# Fitting a nanobody to thymidylate synthase

How can a nanobody's loops cover a largely helical surface where aromatic rings and small nonpolar side chains lie among histidines and charged groups? Nonpolar atoms favor close packing, while polar groups need partners to replace the water they lose. This site on thymidylate synthase from Clostridiaceae poses both problems.

Target sequence: MKILIICSKSGGRFFQGEAFVKTDGIFANERVIPNFRNILYREDELEKNQHDLIEKECLFSEKVVQIVHLPNTYDILIDDPLEYFVEDFKYHDLAIAIGIHEDILIELPRLISKSGGKALIVPLESRTWLTKWVRDKTIEGCNKYNIEYAFPKPFCALEHGDFNLINNFIDEFRVGRPKFRLFVDKDKTILKAKVLITTPCGNLYNISKKLEGKKLGKEAKEAVAKYWHSFSCLGDVQIDPEVGDTIVHIGGHIHYSAIDDAEIIYIDK

Starting nanobody: QLQLVESGGGLVQAGGSMRLSCAASRNEPLFSMGWHRQAPGKQRELVAKIIKRLIEYADSVKGRFTISRDNTKNTVYLQMNSLKVEDTAVYYCAAQTFEDSSDYWGQGTQVTVSS

The two are predicted to dock like this:
């Protein structure tokens, strides 16, 4: 499937919900985009011949057909949101909108529909990125144009659901809620850890290297917790009243629990 | 389950310095560690918190207090400089596990700043 990424230019960032700053360029440009490039390349080089025989090869340039960078600065009142799009959308199957102005987001279902888009993912790394009213209006637009949607909070919470194209995205790109395949000997020692589904930040690859030689269970979970701390997380540190926890803690728990959900392959005798 | 033990509190003159320590009873890495305080008749408030490389301070202590963490020992420190009478409170260590949304709390240590 072909992906369109819509994000903001690098340089703007806030987690605390300042009223006149409504965009984030850092998560997309410093985490997601570089990591998609690195994940696809690394997966092709390292895993293709040994342990991911059923997974399709994914090349960044064939799959991410366009990246649209919107401005960080907007008028307080936006008269015409379409003035901020400097280029037409290329044909795509699925769009990912990251840290963009809410008034622009409301127009996306209509705009991506004109270019073939049939699914929209809007990751939420902060309680301040999307109000409930704008989310409801975006969903209304998606329903009008028969567009599948997901609002994962955070992006690494994205998992299979009722929408087929979004499920296919997760399967094809192997990005979302993390999943390991662990090759374990009789003594429950992890001989190798494969990343079946990585997080958008790519931290799971770093963690997987540190699992080799650990005992399955407590020792492996301790290693995940330890090496989760070695990689910067951009999730909001303030409590999100919608979920009753901080976005950064939800992300940490997701990484930590990936051992419990791992696919275990026992190596014979 | 998880137990937190504070140390280092006591009496200090205004303008002085003090260092608090908090040790966790388990060796497994914690999600976060930090310090809260409660002055008489007031609600408990955040002083400082550390998650990975992220450090958050209350506005009232920025530039005067420094939180640090020993990643090998599940121990957090609070260096308190330029102490004011208003800093007088019981200081509580807090930690989150990866499993639970709720904080675990220490018993608290009294810090008294005299004029």
């Amino acid at each position: 499937m072909k992906i369109l990424i819509i994000c903001s230019k690098s340089g703007g960032r806030f987690f605390q919900g300042e009223a006149f700053v409504k965009t984030d360029g850092i998560f997309a440009n410093e985490r997601v985009i570089p990591n998609f490039r690195n994940i696809l390349y690394r997966e092709d080089e390292l895993e293709k011949n040994q342990h991911d025989l059923i997974e399709k090869e994914c090349l960044f340039s064939e799959k991410v057909v366009q990246i649209v960078h919107l401005p960080n600065t907007y008028d307080i009142l936006i008269d015409d949101p379409l003035e901020y799009f400097v280029e037409d959308f290329k044909y795509h199957d699925l769009a990912i909108a990251i840290g963009i102005h809410e008034d622009i987001l409301i127009e996306l279902p209509r705009l991506i529909s004109k270019s073939g888009g049939k699914a929209l993912i809007v990751p939420l790394e902060s309680r301040t990125w999307l109000t409930k009213w704008v989310r409801d209006k975006t969903i209304e637009g998606c329903n009008k144009y028969n567009i599948e949607y997901a609002f994962p909070k955070p992006f690494c919470a994205l998992e299979h659901g009722d929408f087929n194209l979004i499920n296919n995205f997760i399967d094809e790109f192997r990005v979302g809620r993390p999943k390991f395949r662990l090759f374990v000997d009789k003594d429950k020692t992890i001989l190798k850890a494969k990343v079946l589904i990585t997080t958008p930040c790519g931290n799971l690859y770093n963690i997987s290297k540190k699992l080799e030689g650990k005992k399955l269970g407590k020792e492996a979970k301790e290693a995940v917790a330890k090496y989760w701390h070695s990689f910067s997380c951009l999730g909001d540190v303030q409590i999100d009243p919608e979920v009753g926890d901080t976005i950064v803690h939800i992300g940490g728990h997701i990484h930590y629990s990936a051992i419990d959900d791992a696919e275990i392959i026992y190596i014979d005798k | 389950q998880l137990q937190l033990v504070e140390s280092g509190g006591g009496l200090v003159q205004a303008g002085g310095s003090m260092r608090l320590s908090c040790a966790a009873s388990r060796n497994e890495p914690l999600f976060s560690m930090g310090w809260h305080r409660q002055a008489p008749g007031k609600q408990r408030e955040l002083v400082a918190k550390i998650i990975k490389r992220l450090i958050e301070y209350a506005d009232s202590v920025k530039g005067r207090f420094t939180i640090s963490r020993d990643n090998t020992k599940n121990t957090v420190y609070l260096q308190m400089n330029s102490l004011k009478v208003e800093d007088t409170a019981v200081y509580y260590c807090a930690a989150q596990t990866f499993e639970d949304s709720s904080d675990y709390w220490g018993q608290g240590t009294q810090v008294t700043v005299s004029s």

All structures and binding outcomes here are computed predictions, not measurements. Numbering is sequential along each chain, without an antibody scheme. Residues numbered above 200 belong to the target, and all others mentioned belong to the binder.

## Trial 1: L54R and T97Q

Problem: Leu54 in CDR2 grazes Cys233 and Val237, while the backbone of Thr97 in CDR3 hydrogen-bonds to His249. Does pairing L54R with T97Q help or hurt?

Solution: It is predicted to hurt. The variant has no reliable pose, so its contacts are unknown, and neither mutation can be blamed alone.

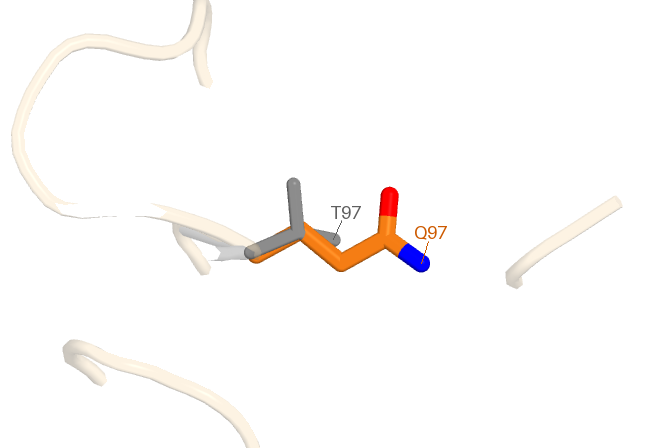
T97Q laid onto the earlier pose, with no target residue close enough to draw; close-ups show old side chains gray, new ones orange and target residues blue. Here and below, any dashes link polar atoms that lie close in one sampled model; the discussion ignores those that don't recur across predictions.

## Trial 2: L54Q and F98Y

Problem: Leu54 skims Cys233 and Val237. Phe98 in CDR3 packs against Ala225, Trp228, His229, Gly252 and Tyr256, and its backbone hydrogen-bonds to His253. Does the nanobody bind better with L54Q and F98Y?

Solution: No, predicted binding is worse, and the pose is uncertain. Both mutations add polarity, which may be costly in Phe98's closely packed surroundings.

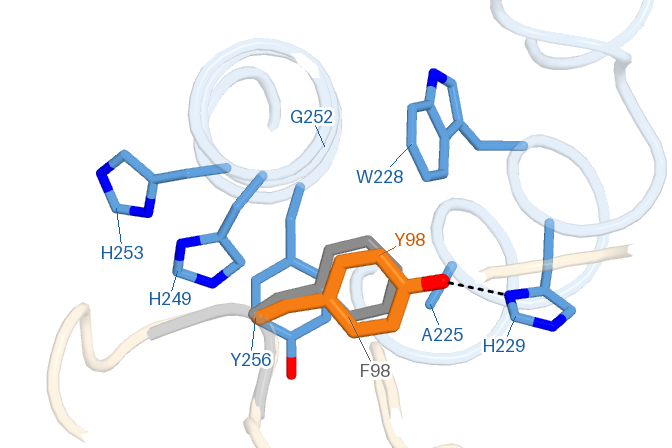
F98Y with target residues including Ala225, Trp228 and Gly252.

## Trial 3: L30I and F31W

Problem: In CDR1, Leu30's backbone hydrogen-bonds to His229, and Phe31 rests against Trp228, Val248 and His249. What are L30I and F31W likely to do to binding?

Solution: They are expected to diminish it. No dependable pose emerges. Tryptophan may be too bulky here, though this pair cannot isolate its effect.

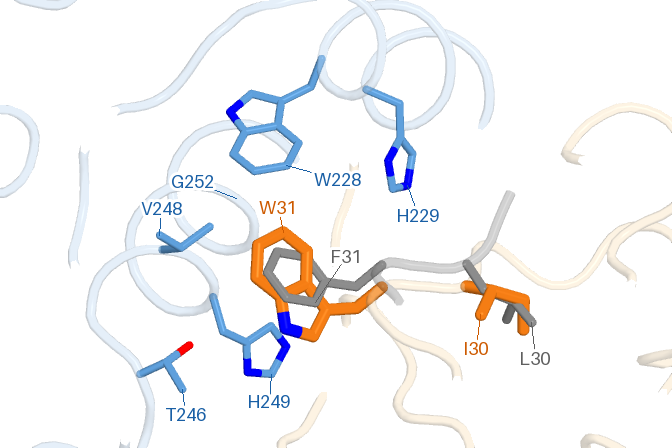
F31W and L30I with target Trp228, His229, Val248 and His249.

## Trial 4: F31Q and R53L

Problem: Phe31 lies against Trp228, Val248 and His249, whereas Arg53 in CDR2 only brushes Ser230 and Ser232. If you tried F31Q with R53L, what would you anticipate?

Solution: A decline in predicted binding, with no settled pose. Trading a well-packed ring for a flexible, polar amide is a plausible cause, but R53L may contribute.

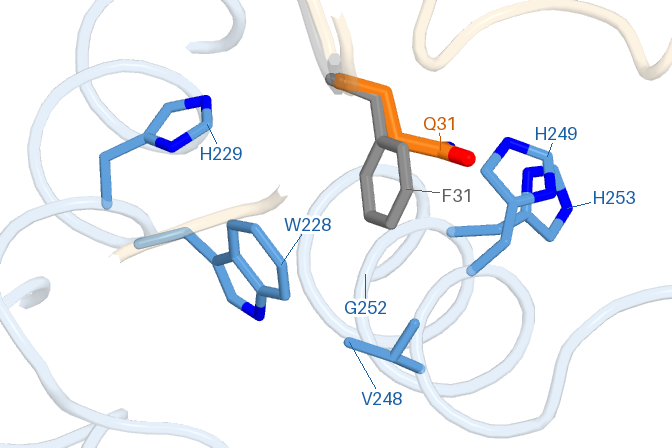
F31Q laid onto the earlier pose, near target Trp228, Val248 and His249.

## Trial 5: F98M

Problem: Phe98 nestles among Ala225, Trp228, His229, Gly252 and Tyr256. Briefly: F98M and binding?

Solution: It impairs predicted binding and leaves the pose unresolved. Methionine is nonpolar too, which suggests that the flat, rigid shape of phenylalanine matters.

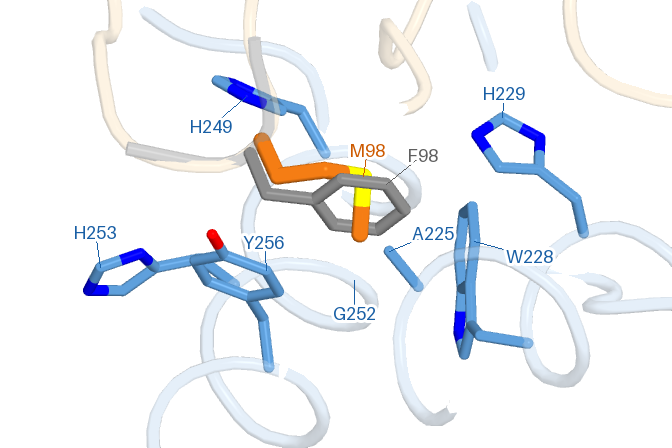
F98M among target Ala225, Trp228, Gly252 and Tyr256.

## Trial 6: F31N and F98W

Problem: Phe31 and Phe98 both press against Trp228. Characterize the binding outcome of F31N with F98W.

Solution: Impaired binding is predicted, without a trustworthy pose. Asparagine may leave a gap while tryptophan crowds its neighbors, although their effects cannot be separated.

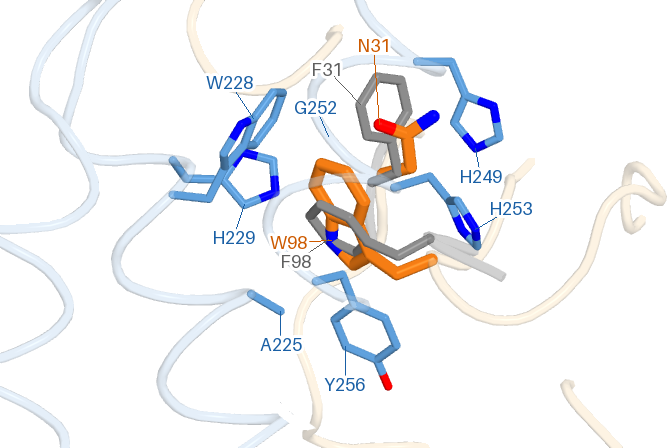
F98W and F31N laid onto the earlier pose, near target Trp228, His249 and Tyr256.

## Trial 7: F98Y

Problem: Phe98's ring meets small Ala225 and Gly252 as well as aromatic neighbors. Does F98Y alone help or hurt?

Solution: It hurts modelled binding, and the pose is again uncertain. Tyrosine adds only a hydroxyl, which may lack room or a hydrogen-bond partner. The starting nanobody remains the best design so far.

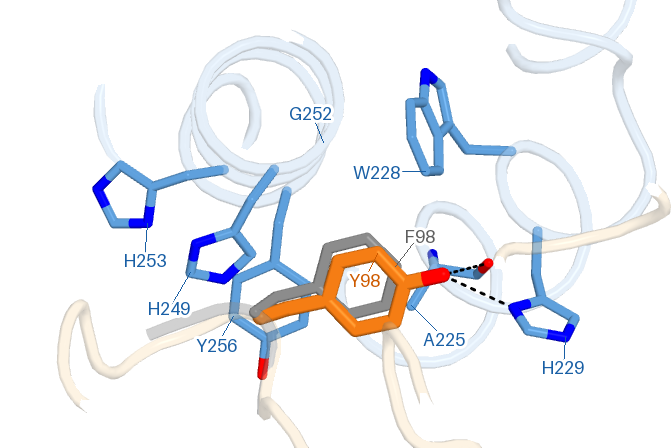
F98Y beside target Ala225, Trp228, Gly252 and Tyr256.

## Trial 8: D100R

Problem: Asp100 in CDR3 hydrogen-bonds to His249 through its backbone. Does the nanobody bind better with D100R?

Solution: Yes, predicted binding is better, and D100R is carried forward. Arg100 only grazes His249. Pro29 gains packing against Tyr256 and Ser101 against Asp245, while Lys52 loses its Trp228 packing and its hydrogen bonds to the Trp228 and Phe231 backbones. Reversing the charge may suit a loop that passes acidic Asp245, but no new salt bridge explains the gain.

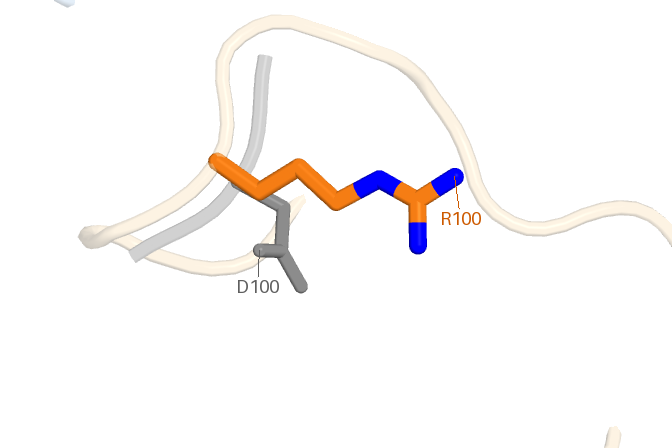
D100R, with no target residue close enough to draw.

## Trial 9: R53G

Problem: In the best design so far, Arg53 just brushes Ser230. What is R53G likely to do to binding?

Solution: Likely nothing: predicted binding is about the same, and the mutation is not kept. Gly53 makes no steady contact. Lys52 regains its Trp228 packing and both lost hydrogen bonds, while Gln96 loses one to Asp245. Arginine seems to contribute little here.

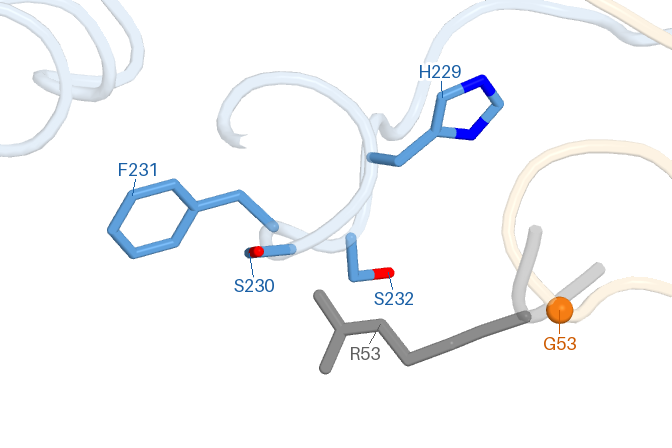
R53G near target His229, Ser230, Phe231 and Ser232.

## Trial 10: F31Y and F98L

Problem: Phe31 contacts Trp228, Val248 and His249, while Phe98 packs against Ala225, Trp228, Gly252 and Tyr256. If you tried F31Y with F98L, what would you anticipate?

Solution: A large decline in predicted binding, with no reliable pose. Adding a hydroxyl to one ring and removing the other ring may disrupt their shared packing around Trp228.

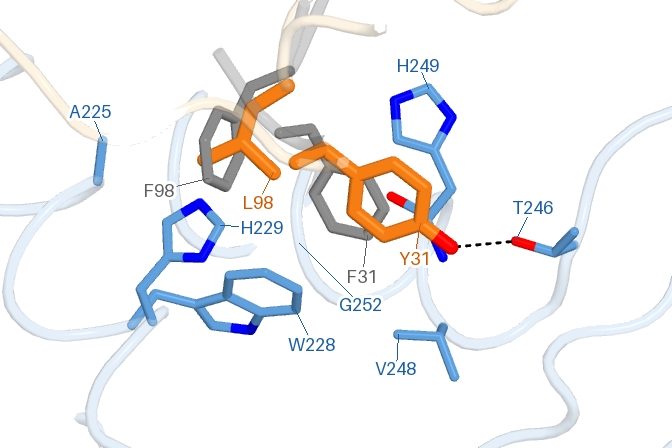
F98L and F31Y with target Ala225, Trp228, Val248 and His249.

## Trial 11: Q96T and F98Y

Problem: Gln96 in CDR3 hydrogen-bonds to Asp245 and His249 and lies against the latter. Phe98 contacts Trp228 and its neighbors. Briefly: Q96T plus F98Y and binding?

Solution: They greatly impair predicted binding, leaving the pose in doubt. F98Y is already unfavorable alone in the starting design, and threonine may be too short to reach glutamine's partners.

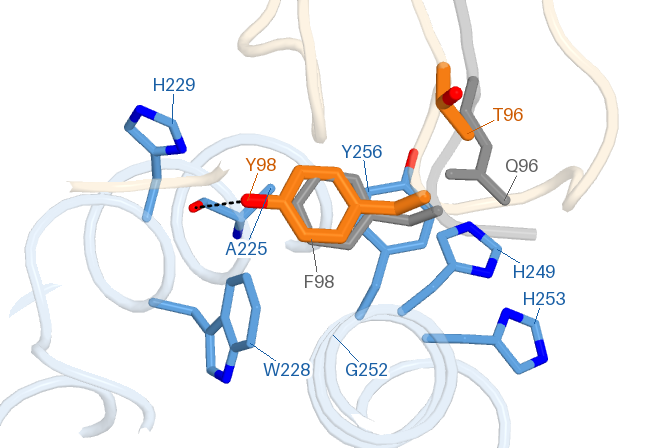
F98Y and Q96T with target Trp228, His249 and Tyr256.

## Trial 12: K52S and R53D

Problem: In CDR2, Lys52 leans on His229 and Arg53 skims Ser230. Characterize the binding outcome of K52S with R53D.

Solution: Greatly improved binding is predicted, and both mutations are kept. Ser52 packs against His229 and hydrogen-bonds to it, while Asp53 hydrogen-bonds to Ser232. Phe98's backbone gains a hydrogen bond to His249, though Gln96 loses those to Asp245 and His249. Short polar side chains may fit this edge better than long cationic ones, but the credit belongs to the pair.

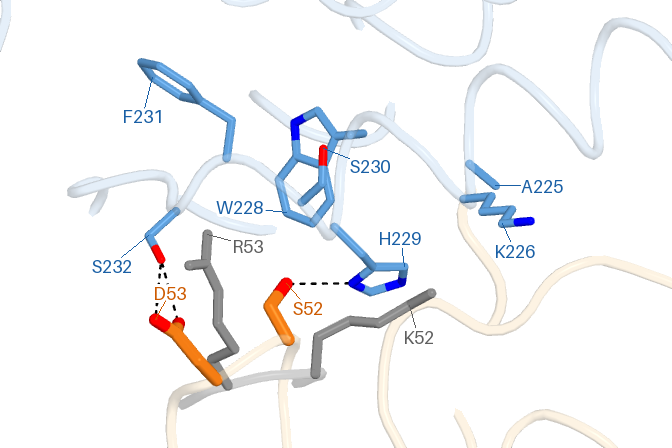
K52S and R53D beside target His229, Ser230 and Ser232.

## Trial 13: L30I and E56L

Problem: Leu30's backbone hydrogen-bonds to His229, and Glu56 in CDR2 lightly touches Val237 and Gln238. Does pairing L30I with E56L help or hurt?

Solution: It is predicted to help, and both join the best design so far. Ile30 keeps the backbone bond, while Leu56 packs against Val237. Giving valine a nonpolar partner plausibly explains the gain, although neither mutation is tested alone.

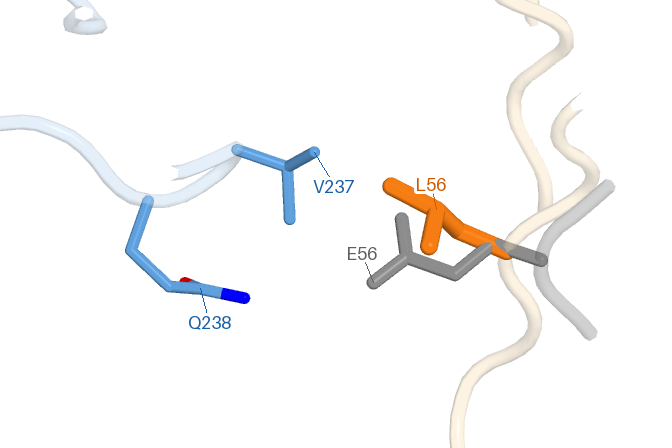
E56L beside target Val237 and Gln238.

## Trial 14: F31W

Problem: Phe31 still rests against Trp228, Val248 and His249. What is F31W alone likely to do to binding?

Solution: It is expected to diminish binding sharply, so Phe31 stays. Trp31 touches the same three residues, so its partners do not explain the loss. The larger ring may strain the surrounding fit.

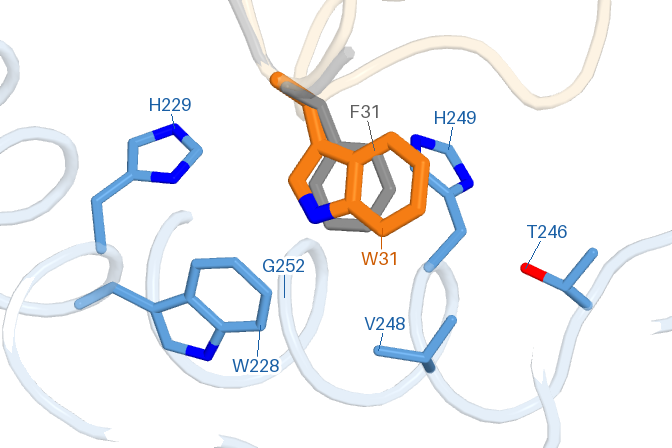
F31W among target Trp228, Val248 and His249.

## Trial 15: I51L

Problem: Ile51 in CDR2 makes glancing contact with Val237 and Val248. If you tried I51L, what would you anticipate?

Solution: Essentially no change in predicted binding, and Ile51 stays. Leu51 packs against Trp228 and Val248 without evident benefit, perhaps because the two isomers offer similar nonpolar bulk.

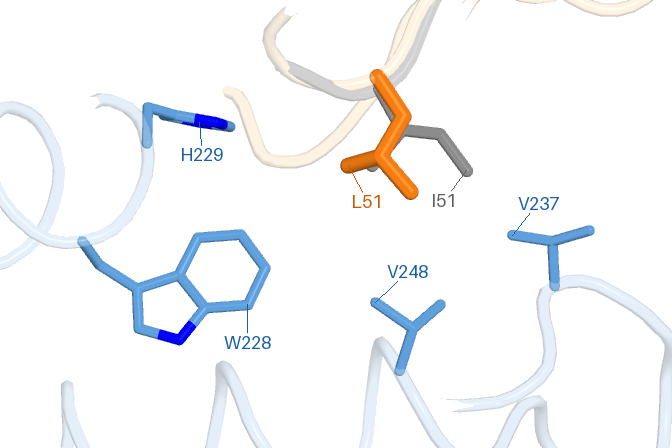
I51L near target Trp228, Val237 and Val248.

## What this target wants from a binder

The overall best design comes from trial 13. It carries L30I, K52S, R53D, E56L and D100R, has a confidently modelled interface, and is predicted to bind far better than the start.

Final sequence: QLQLVESGGGLVQAGGSMRLSCAASRNEPIFSMGWHRQAPGKQRELVAKIISDLILYADSVKGRFTISRDNTKNTVYLQMNSLKVEDTAVYYCAAQTFERSSDYWGQGTQVTVSS

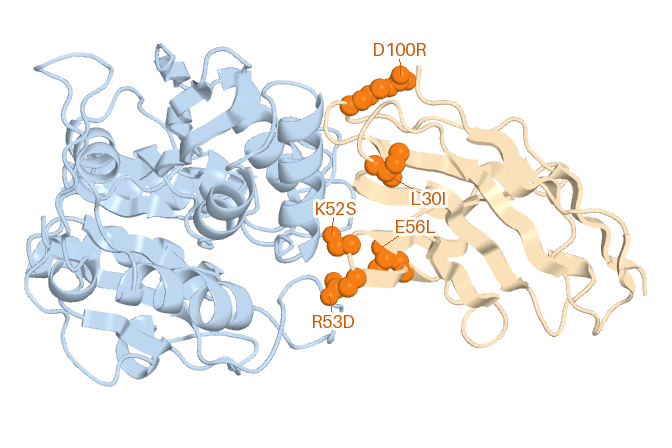
The final complex, with the target pale blue, the binder pale orange and side chains that differ from the start as orange spheres.

The predictions favor phenylalanine at binder positions 31 and 98, both packed against target Trp228. Hydrogen bonds to the target's histidines surround this core: Ser52 and the Ile30 backbone reach His229, Gln96 and the Thr97 and Arg100 backbones reach His249, and the Phe98 backbone reaches His253.

At the edges, they favor the short polar pair Ser52 and Asp53, although the Asp53 bond to Ser232 is not among the final contacts. They also favor arginine over aspartate at 100 and, together with Ile30, a nonpolar Leu56 facing Val237. They argue against making either core ring larger, more polar or nonaromatic, since every variant that replaces Phe31 or Phe98 has worse predicted binding.